# Fitting a minibinder to a DUF7718 protein

The surface covered by the binder was a set of strands and their neighbouring loops, rich in lysine, arginine, histidine and aromatic side chains. It belonged to our target, a DUF7718 domain-containing protein from the Parcubacteria group.

Target sequence: MTKFVLTITPTDKIHVSFLQRKNKILKFSVHYTARVNKRWISVIRYDTAHKFWRIPHKHLFYIKKKPVIIFEKEQNYNTLFTKAYEDIKKNYQKYKENYLTNK

The starting minibinder, 86 residues long: MKKKYSKEERREILKKFFRKFLRRSKRYLRNNPSLLRFLESALDEISEDTLGDFLEEFEERTGGEYAGVRMELEDMLDEYEEYLEQ

Predicted starting complex, target first:
């Protein structure tokens, strides 16, 4: 299992984990956390990763309402992993604003 | 093809990993005894069959807060799965 953290800014981090064999991703998690009110909070997470929950999905988090889970239609995990990373890298400010405003 | 562990053995192994998760997470839970009690109560009932419902309720109770606990929980699940595959 490969795990690492990418720091976007001092207050924004992407936590990445994946298992890969022969250039094929078998499971992954891409998890954006932000520093809010002196605490690290989860903003959005893409996850394929558990044998009990094998269906790819995206968790959107909010400050005052419960998380929303959206199924991802893409079944190719290499493609979905790249999409998840690029989506977060491009859109993290929007996702953080949505968290703070419950949108 | 024979599994290494019976269902009952896997449940006991899962409970051991869950207890490690609780120990690693206690520093994040000092100011939320209600969440700590929920997690301790889940330890008694946790199994592969109930894990999905537990994870759903955990996210409902925490939202985006307690990212440290969430990450320890995910690490515990990864470690448990890797242990079973040995």
């Amino acid at each position: 299992m490969t795990k690492f953290v990418l720091t976007i800014t001092p207050t924004d981090k992407i936590h990445v984990s994946f298992l890969q064999r022969k250039n094929k991703i078998l499971k992954f998690s891409v998890h954006y956390t932000a520093r809010v009110n002196k605490r690290w909070i989860s903003v959005i997470r893409y996850d394929t990763a558990h044998k009990f929950w094998r269906i790819p999905h995206k968790h959107l988090f909010y400050i005052k309402k419960k998380p929303v889970i959206i199924f991802e239609k893409e079944q190719n995990y290499n493609t979905l992993f790249t999409k998840a990373y690029e989506d977060i890298k491009k859109n993290y400010q929007k996702y953080k604003e949505n968290y703070l405003t419950n949108k | 093809m024979k599994k290494k562990y019976s269902k009952e053995e896997r449940r006991e192994i899962l409970k051991k990993f869950f207890r490690k998760f609780l120990r690693r997470s206690k520093r994040y839970l000092r100011n939320n005894p209600s969440l700590l009690r929920f997690l301790e109560s889940a330890l008694d009932e946790i199994s592969e069959d109930t894990l999905g419902d537990f994870l759903e309720e955990f996210e409902e109770r925490t939202g985006g807060e307690y990212a440290g606990v969430r990450m320890e929980l995910e690490d515990m699940l990864d470690e448990y799965e890797e242990y079973l595959e040995q």

The binder's third helix lay against target Phe52, Trp53 and Arg45. The following loop met target Ser42, and the fourth helix ran past target His15, His50, Lys3 and Lys27. Every structure and binding outcome here was computed, not measured.

Each candidate was made from the incumbent, the best design up to that point.

## 1. L51M+G68E

L51M+G68E was predicted to bind better and became the incumbent. In helix 3, Leu51 had rested on target Phe52, while methionine also reached Trp53. In helix 4, Gly68 had lacked a steady partner, while glutamate lay against target Trp40. Both longer side chains plausibly covered more aromatic surface, though neither was tested alone.

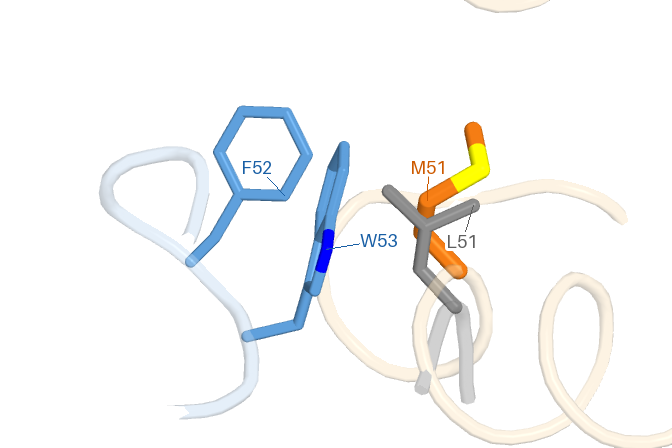
L51M, with the old side chain gray, the new one orange, and target Phe52 and Trp53 blue. Dashes in these pictures mark polar contacts in a single prediction; the text follows the consensus of the predictions, so the two can differ.

## 2. G64L+D75Q

For G64L+D75Q, the predicted effect was strongly negative. The binder's loop residue Gly64 had made a backbone hydrogen bond to target Ser42, and Asp75 in helix 4 a salt bridge to target Lys3. Now the binder could not be placed reliably. Crowding the loop, removing the charge, or both may have been responsible.

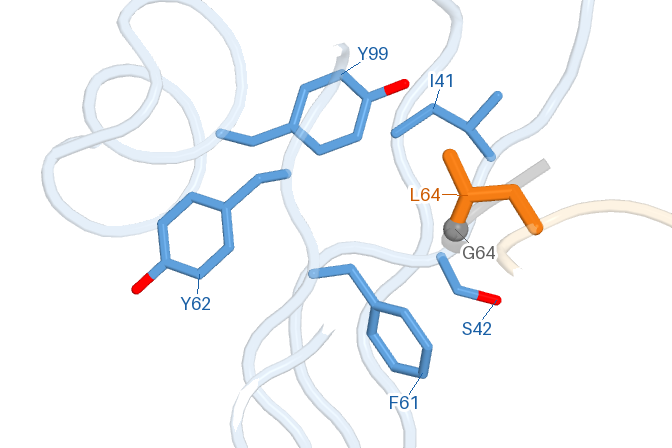
G64L among target Ile41, Ser42 and Phe61.

## 3. T50V

T50V left predicted binding about the same. Neither threonine nor the similarly sized valine made steady contact with the target from this spot in helix 3, and the incumbent stayed.

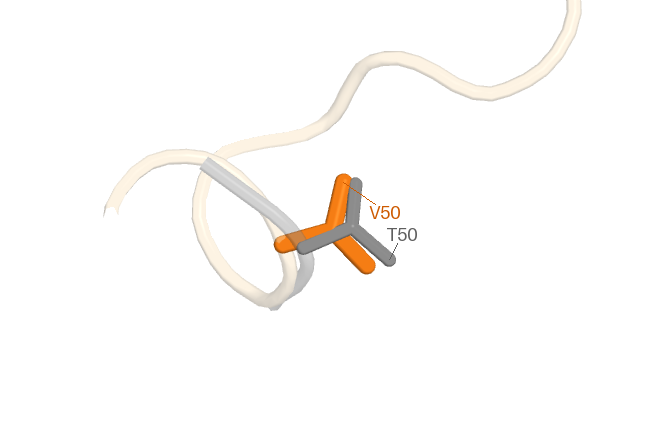
T50V, with no target residue near enough to draw.

## 4. E85D

The predicted effect of E85D was neutral, so it was not kept. The mutation shortened an acid near the end of helix 4, where neither version had a consistent target partner.

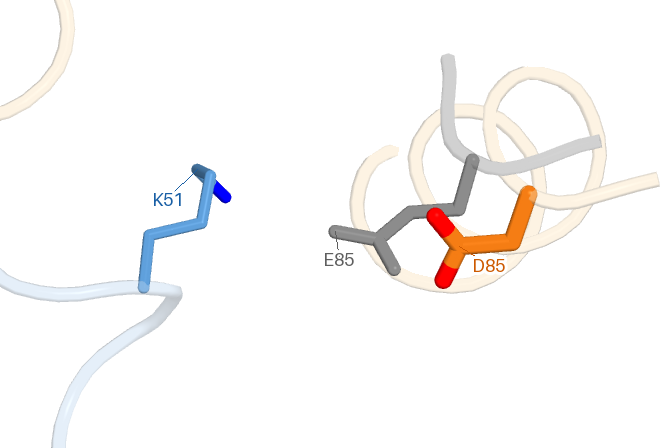
E85D and target Lys51.

## 5. E59D

E59D was predicted to bind about as well as the incumbent, which stayed. Binder Glu59, in helix 3, had formed a salt bridge with target Arg45, hydrogen-bonded to target His59, and touched Phe61 and Pro67. The shorter aspartate kept only Arg45 and Phe61, while binder Ala67 gained contact with target Trp40. Charge seemed to matter more than reach.

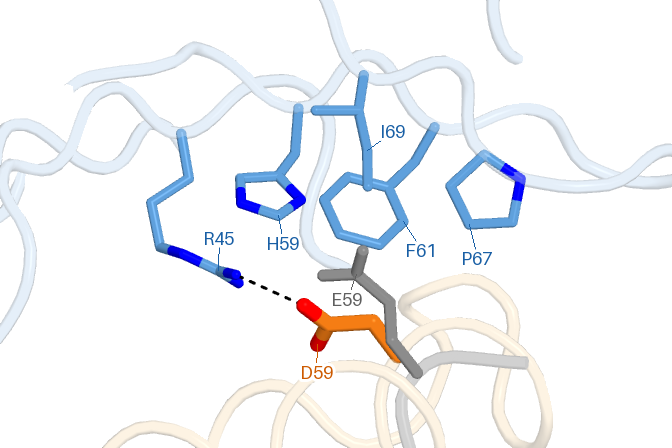
E59D beside target Arg45, His59 and Phe61.

## 6. D78Y

With D78Y, the predicted effect was negative. Asp78 in helix 4 had paired with both Lys3 and Lys27 of the target. Tyrosine lay against target Met1, Lys27 and His50, but a neutral ring cannot form salt bridges. The new packing apparently failed to repay their loss, although contacts shifted elsewhere too.

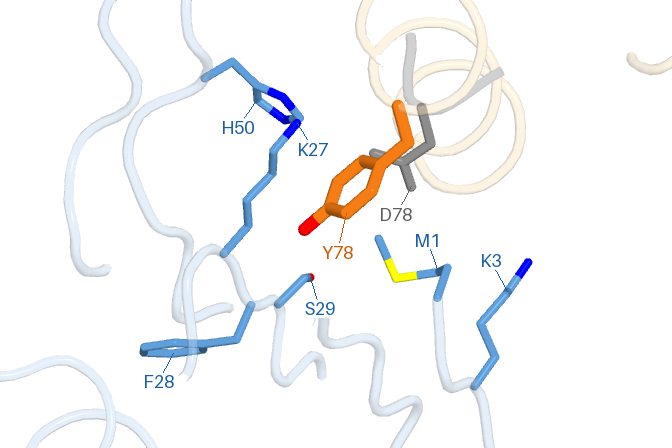
D78Y near target Met1, Lys3, Lys27 and His50.

## 7. E81Y

E81Y made little difference to predicted binding and was set aside. Glu81 in helix 4 had a salt bridge to target Lys27 and a hydrogen bond to His50, whereas tyrosine merely grazed target Lys51. Why was this acid dispensable? Perhaps because binder Asp78 still offered that same Lys27 a partner.

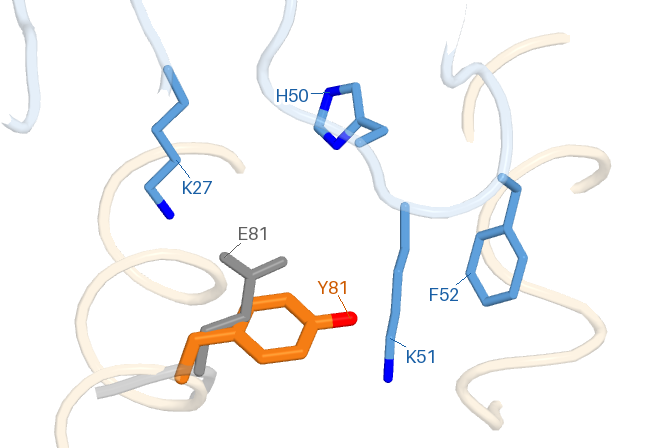
E81Y with target Lys27, His50 and Lys51.

## 8. E60Q

The predicted effect of E60Q was positive, and it joined L51M+G68E in the incumbent. Glu60 in helix 3 had only brushed target Lys66, and glutamine brushed both Lys66 and Pro67. Such faint contacts did not explain the gain.

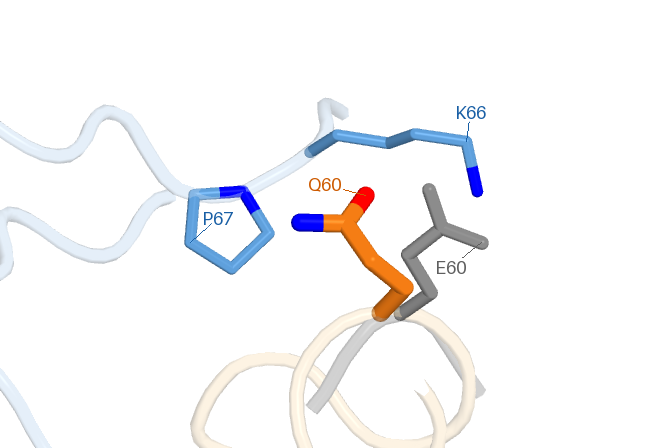
E60Q next to target Lys66 and Pro67.

## 9. M71F+L77I

M71F+L77I, both in helix 4, gave a candidate predicted to bind worse. Phe71 kept methionine's contacts with target His15 and His31 and added Thr33, while Ile77 kept leucine's with target His50 and Trp53. Binder Ala67 lost touch with target Ser42. The rigid ring may have fitted poorly, or isoleucine may have suited the helix less.

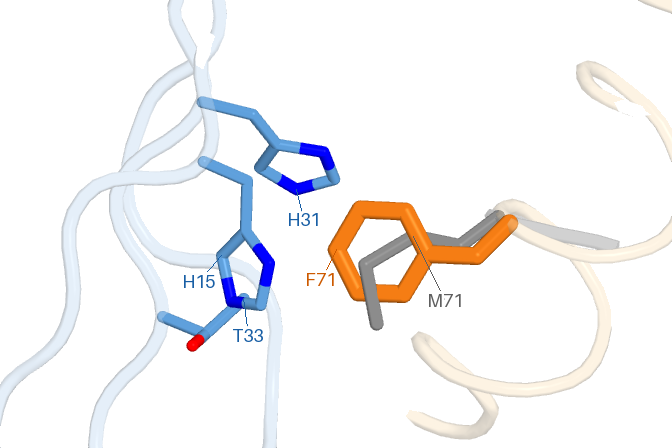
M71F against target His15, His31 and Thr33.

## 10. A67E+E74Q

A67E+E74Q was predicted to bind far worse. In helix 4, little Ala67 had nestled against target Ile41 and Ser42, whereas glutamate hydrogen-bonded to target His31 and Ser42. Gln74 lost the hydrogen bond Glu74 had made to target His50, and binder Met71 left both its histidines. The bulkier residue 67 may have displaced that packing, but the two mutations could not be separated.

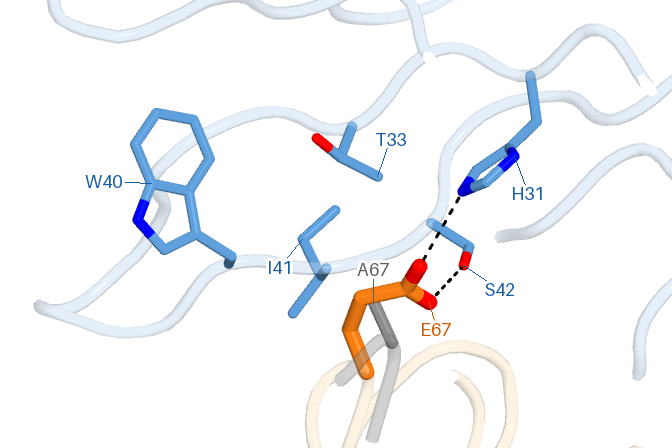
A67E amid target His31, Thr33, Ile41 and Ser42.

## 11. M51Y+G63W

For M51Y+G63W, the predicted effect was neutral, and the incumbent held. Met51, by now touching only target Trp53, gave way to a tyrosine on target Phe52. In the binder's loop, Gly63 had skimmed the surface, while tryptophan spread across target Lys64 through Pro67. Binder Glu59 lost its contacts with target His59 and Phe61, so gains and losses may have cancelled.

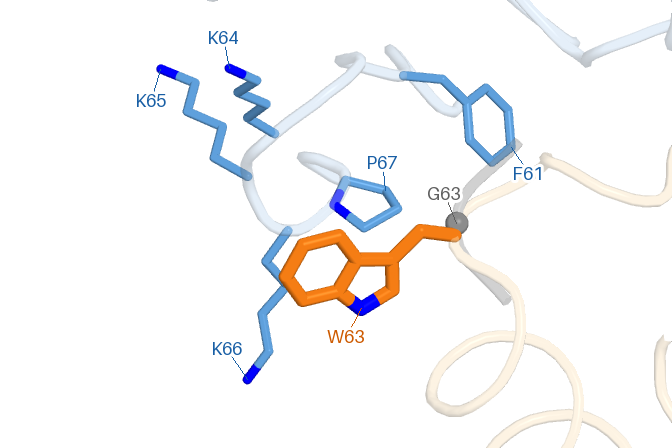
G63W alongside target Phe61 and Lys64 through Pro67.

## 12. G52E

G52E had a negative predicted effect. Binder Gly52, in helix 3, had scarcely reached target Trp53, and glutamate pressed against it. Binder Ala67 lost target Ser42, though other contacts formed. One reading is that a side chain here nudged the binder out of its preferred seat.

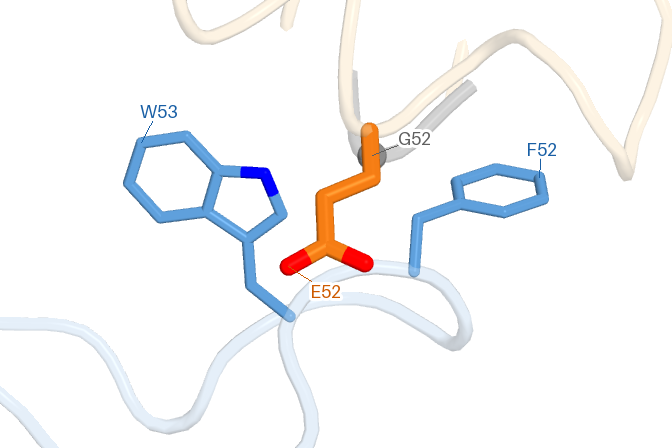
G52E facing target Phe52 and Trp53.

## 13. G52T+L77G

The candidate carrying G52T+L77G was predicted to bind worse. Thr52 made only glancing contact with target Trp53 and Arg54. Gly77 gave up leucine's packing against target His50 and Trp53, leaving a faint touch on the histidine. Glycine also tends to loosen helices, but either mutation could have contributed.

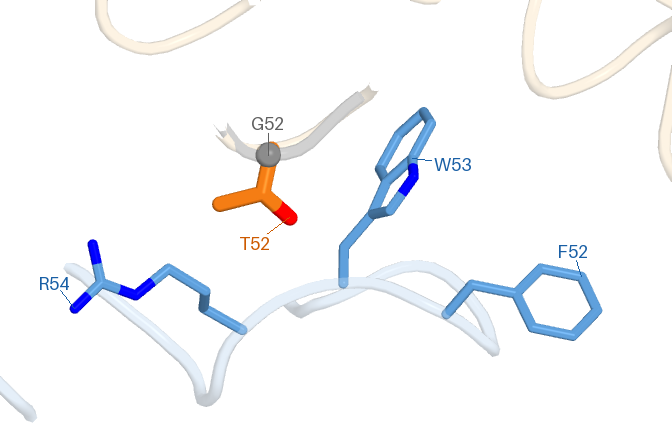
G52T near target Phe52, Trp53 and Arg54.

## 14. E59P+L77Y

The predicted effect of E59P+L77Y was negative. Pro59 kept only target Phe61, losing the Arg45 salt bridge, though binder Glu74 picked one up. Tyr77 held neither of leucine's partners. Proline may have distorted helix 3, and tyrosine may have been too large for its site.

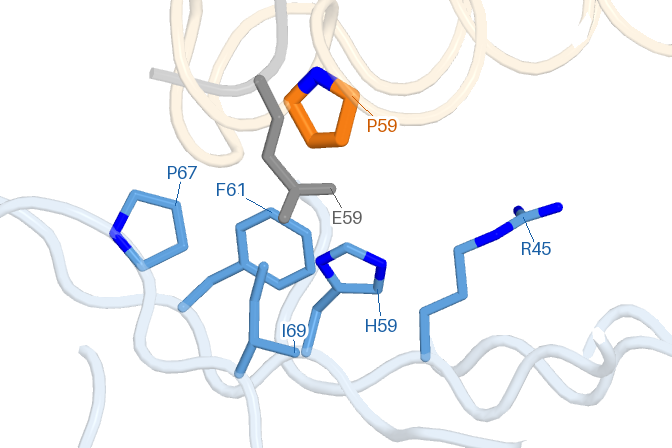
E59P with target Arg45, His59 and Phe61.

## 15. E59K+E82G

E59K+E82G was predicted to bind much worse, and no trustworthy arrangement of the complex emerged. Glu82 in helix 4 had hardly touched target Met1, whereas Glu59 had paired with target Arg45. Putting lysine opposite arginine was the likelier problem, although glycine could also have weakened its helix.

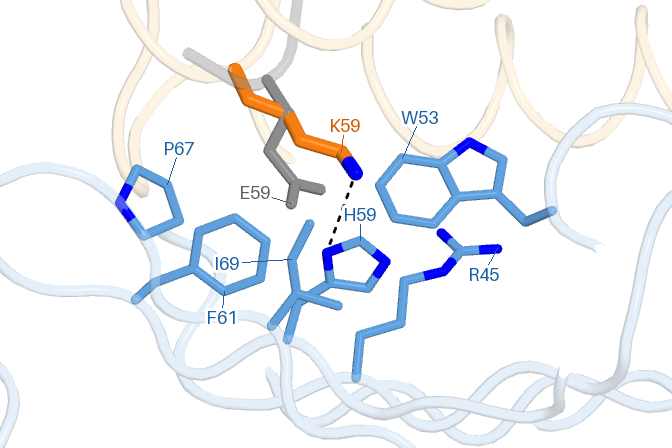
E59K among target Arg45, Trp53, His59 and Phe61.

## 16. M71E

M71E had a large negative predicted effect. Like methionine, glutamate lay against target His15 and His31, and it added a hydrogen bond to His31 and a salt bridge to Arg45. But binder Glu59 lost its own bridge to that arginine. Competition between the acids, or the cost of partly burying a charge, could have outweighed the new bonds.

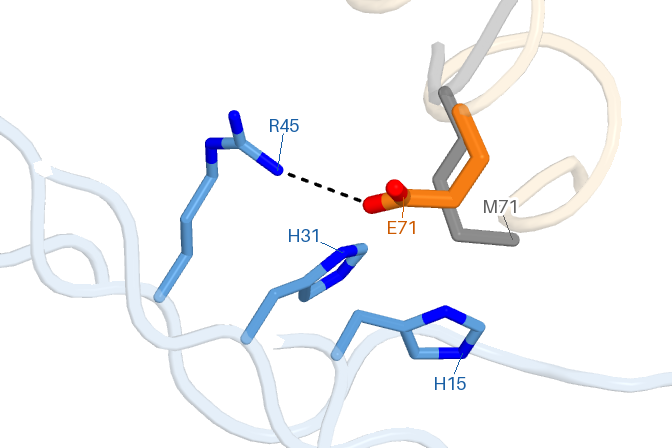
M71E beside target His15, His31 and Arg45.

## What this target wanted

The best design was candidate 8, carrying L51M+E60Q+G68E. It was predicted to bind far better than the start, with a confidently modelled interface.

Final sequence: MKKKYSKEERREILKKFFRKFLRRSKRYLRNNPSLLRFLESALDEISEDTMGDFLEEFEQRTGGEYAEVRMELEDMLDEYEEYLEQ

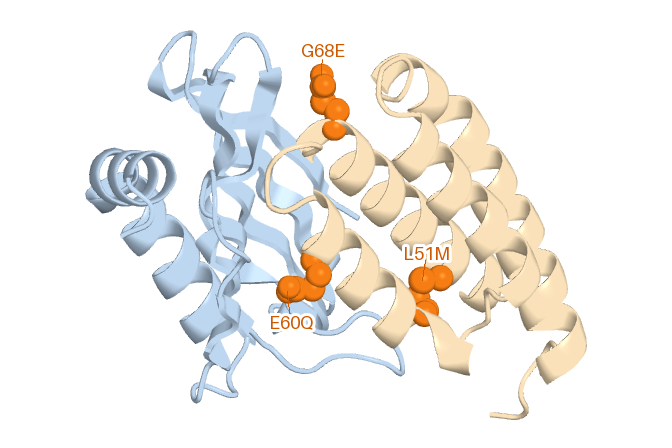
The final complex, with the target pale blue, the binder pale orange, and the side chains of L51M+E60Q+G68E as orange spheres.

The predictions favored binder acids facing the target's basic residues, most clearly at position 59 opposite Arg45, where glutamate or aspartate served, and Asp78 between Lys3 and Lys27. Binder Glu81 was replaceable. They also favored uncharged, flexible Met71 against target His15 and His31, and glycine at binder position 52. The gains came from Met51 with Glu68, near the target's aromatic residues, and from Gln60, for unclear reasons.

Paired mutations argued, less directly, for keeping binder Gly64 and Ala67 small beside target Ser42, for Leu77 against target His50 and Trp53, and for retaining binder Glu74 and Asp75.

The changes to avoid, by these predictions, were an acid at binder position 71, tyrosine at 78, added bulk at 52, and probably lysine or proline at 59. Extra contacts alone did not ensure better predicted binding, especially when existing ones were lost in exchange.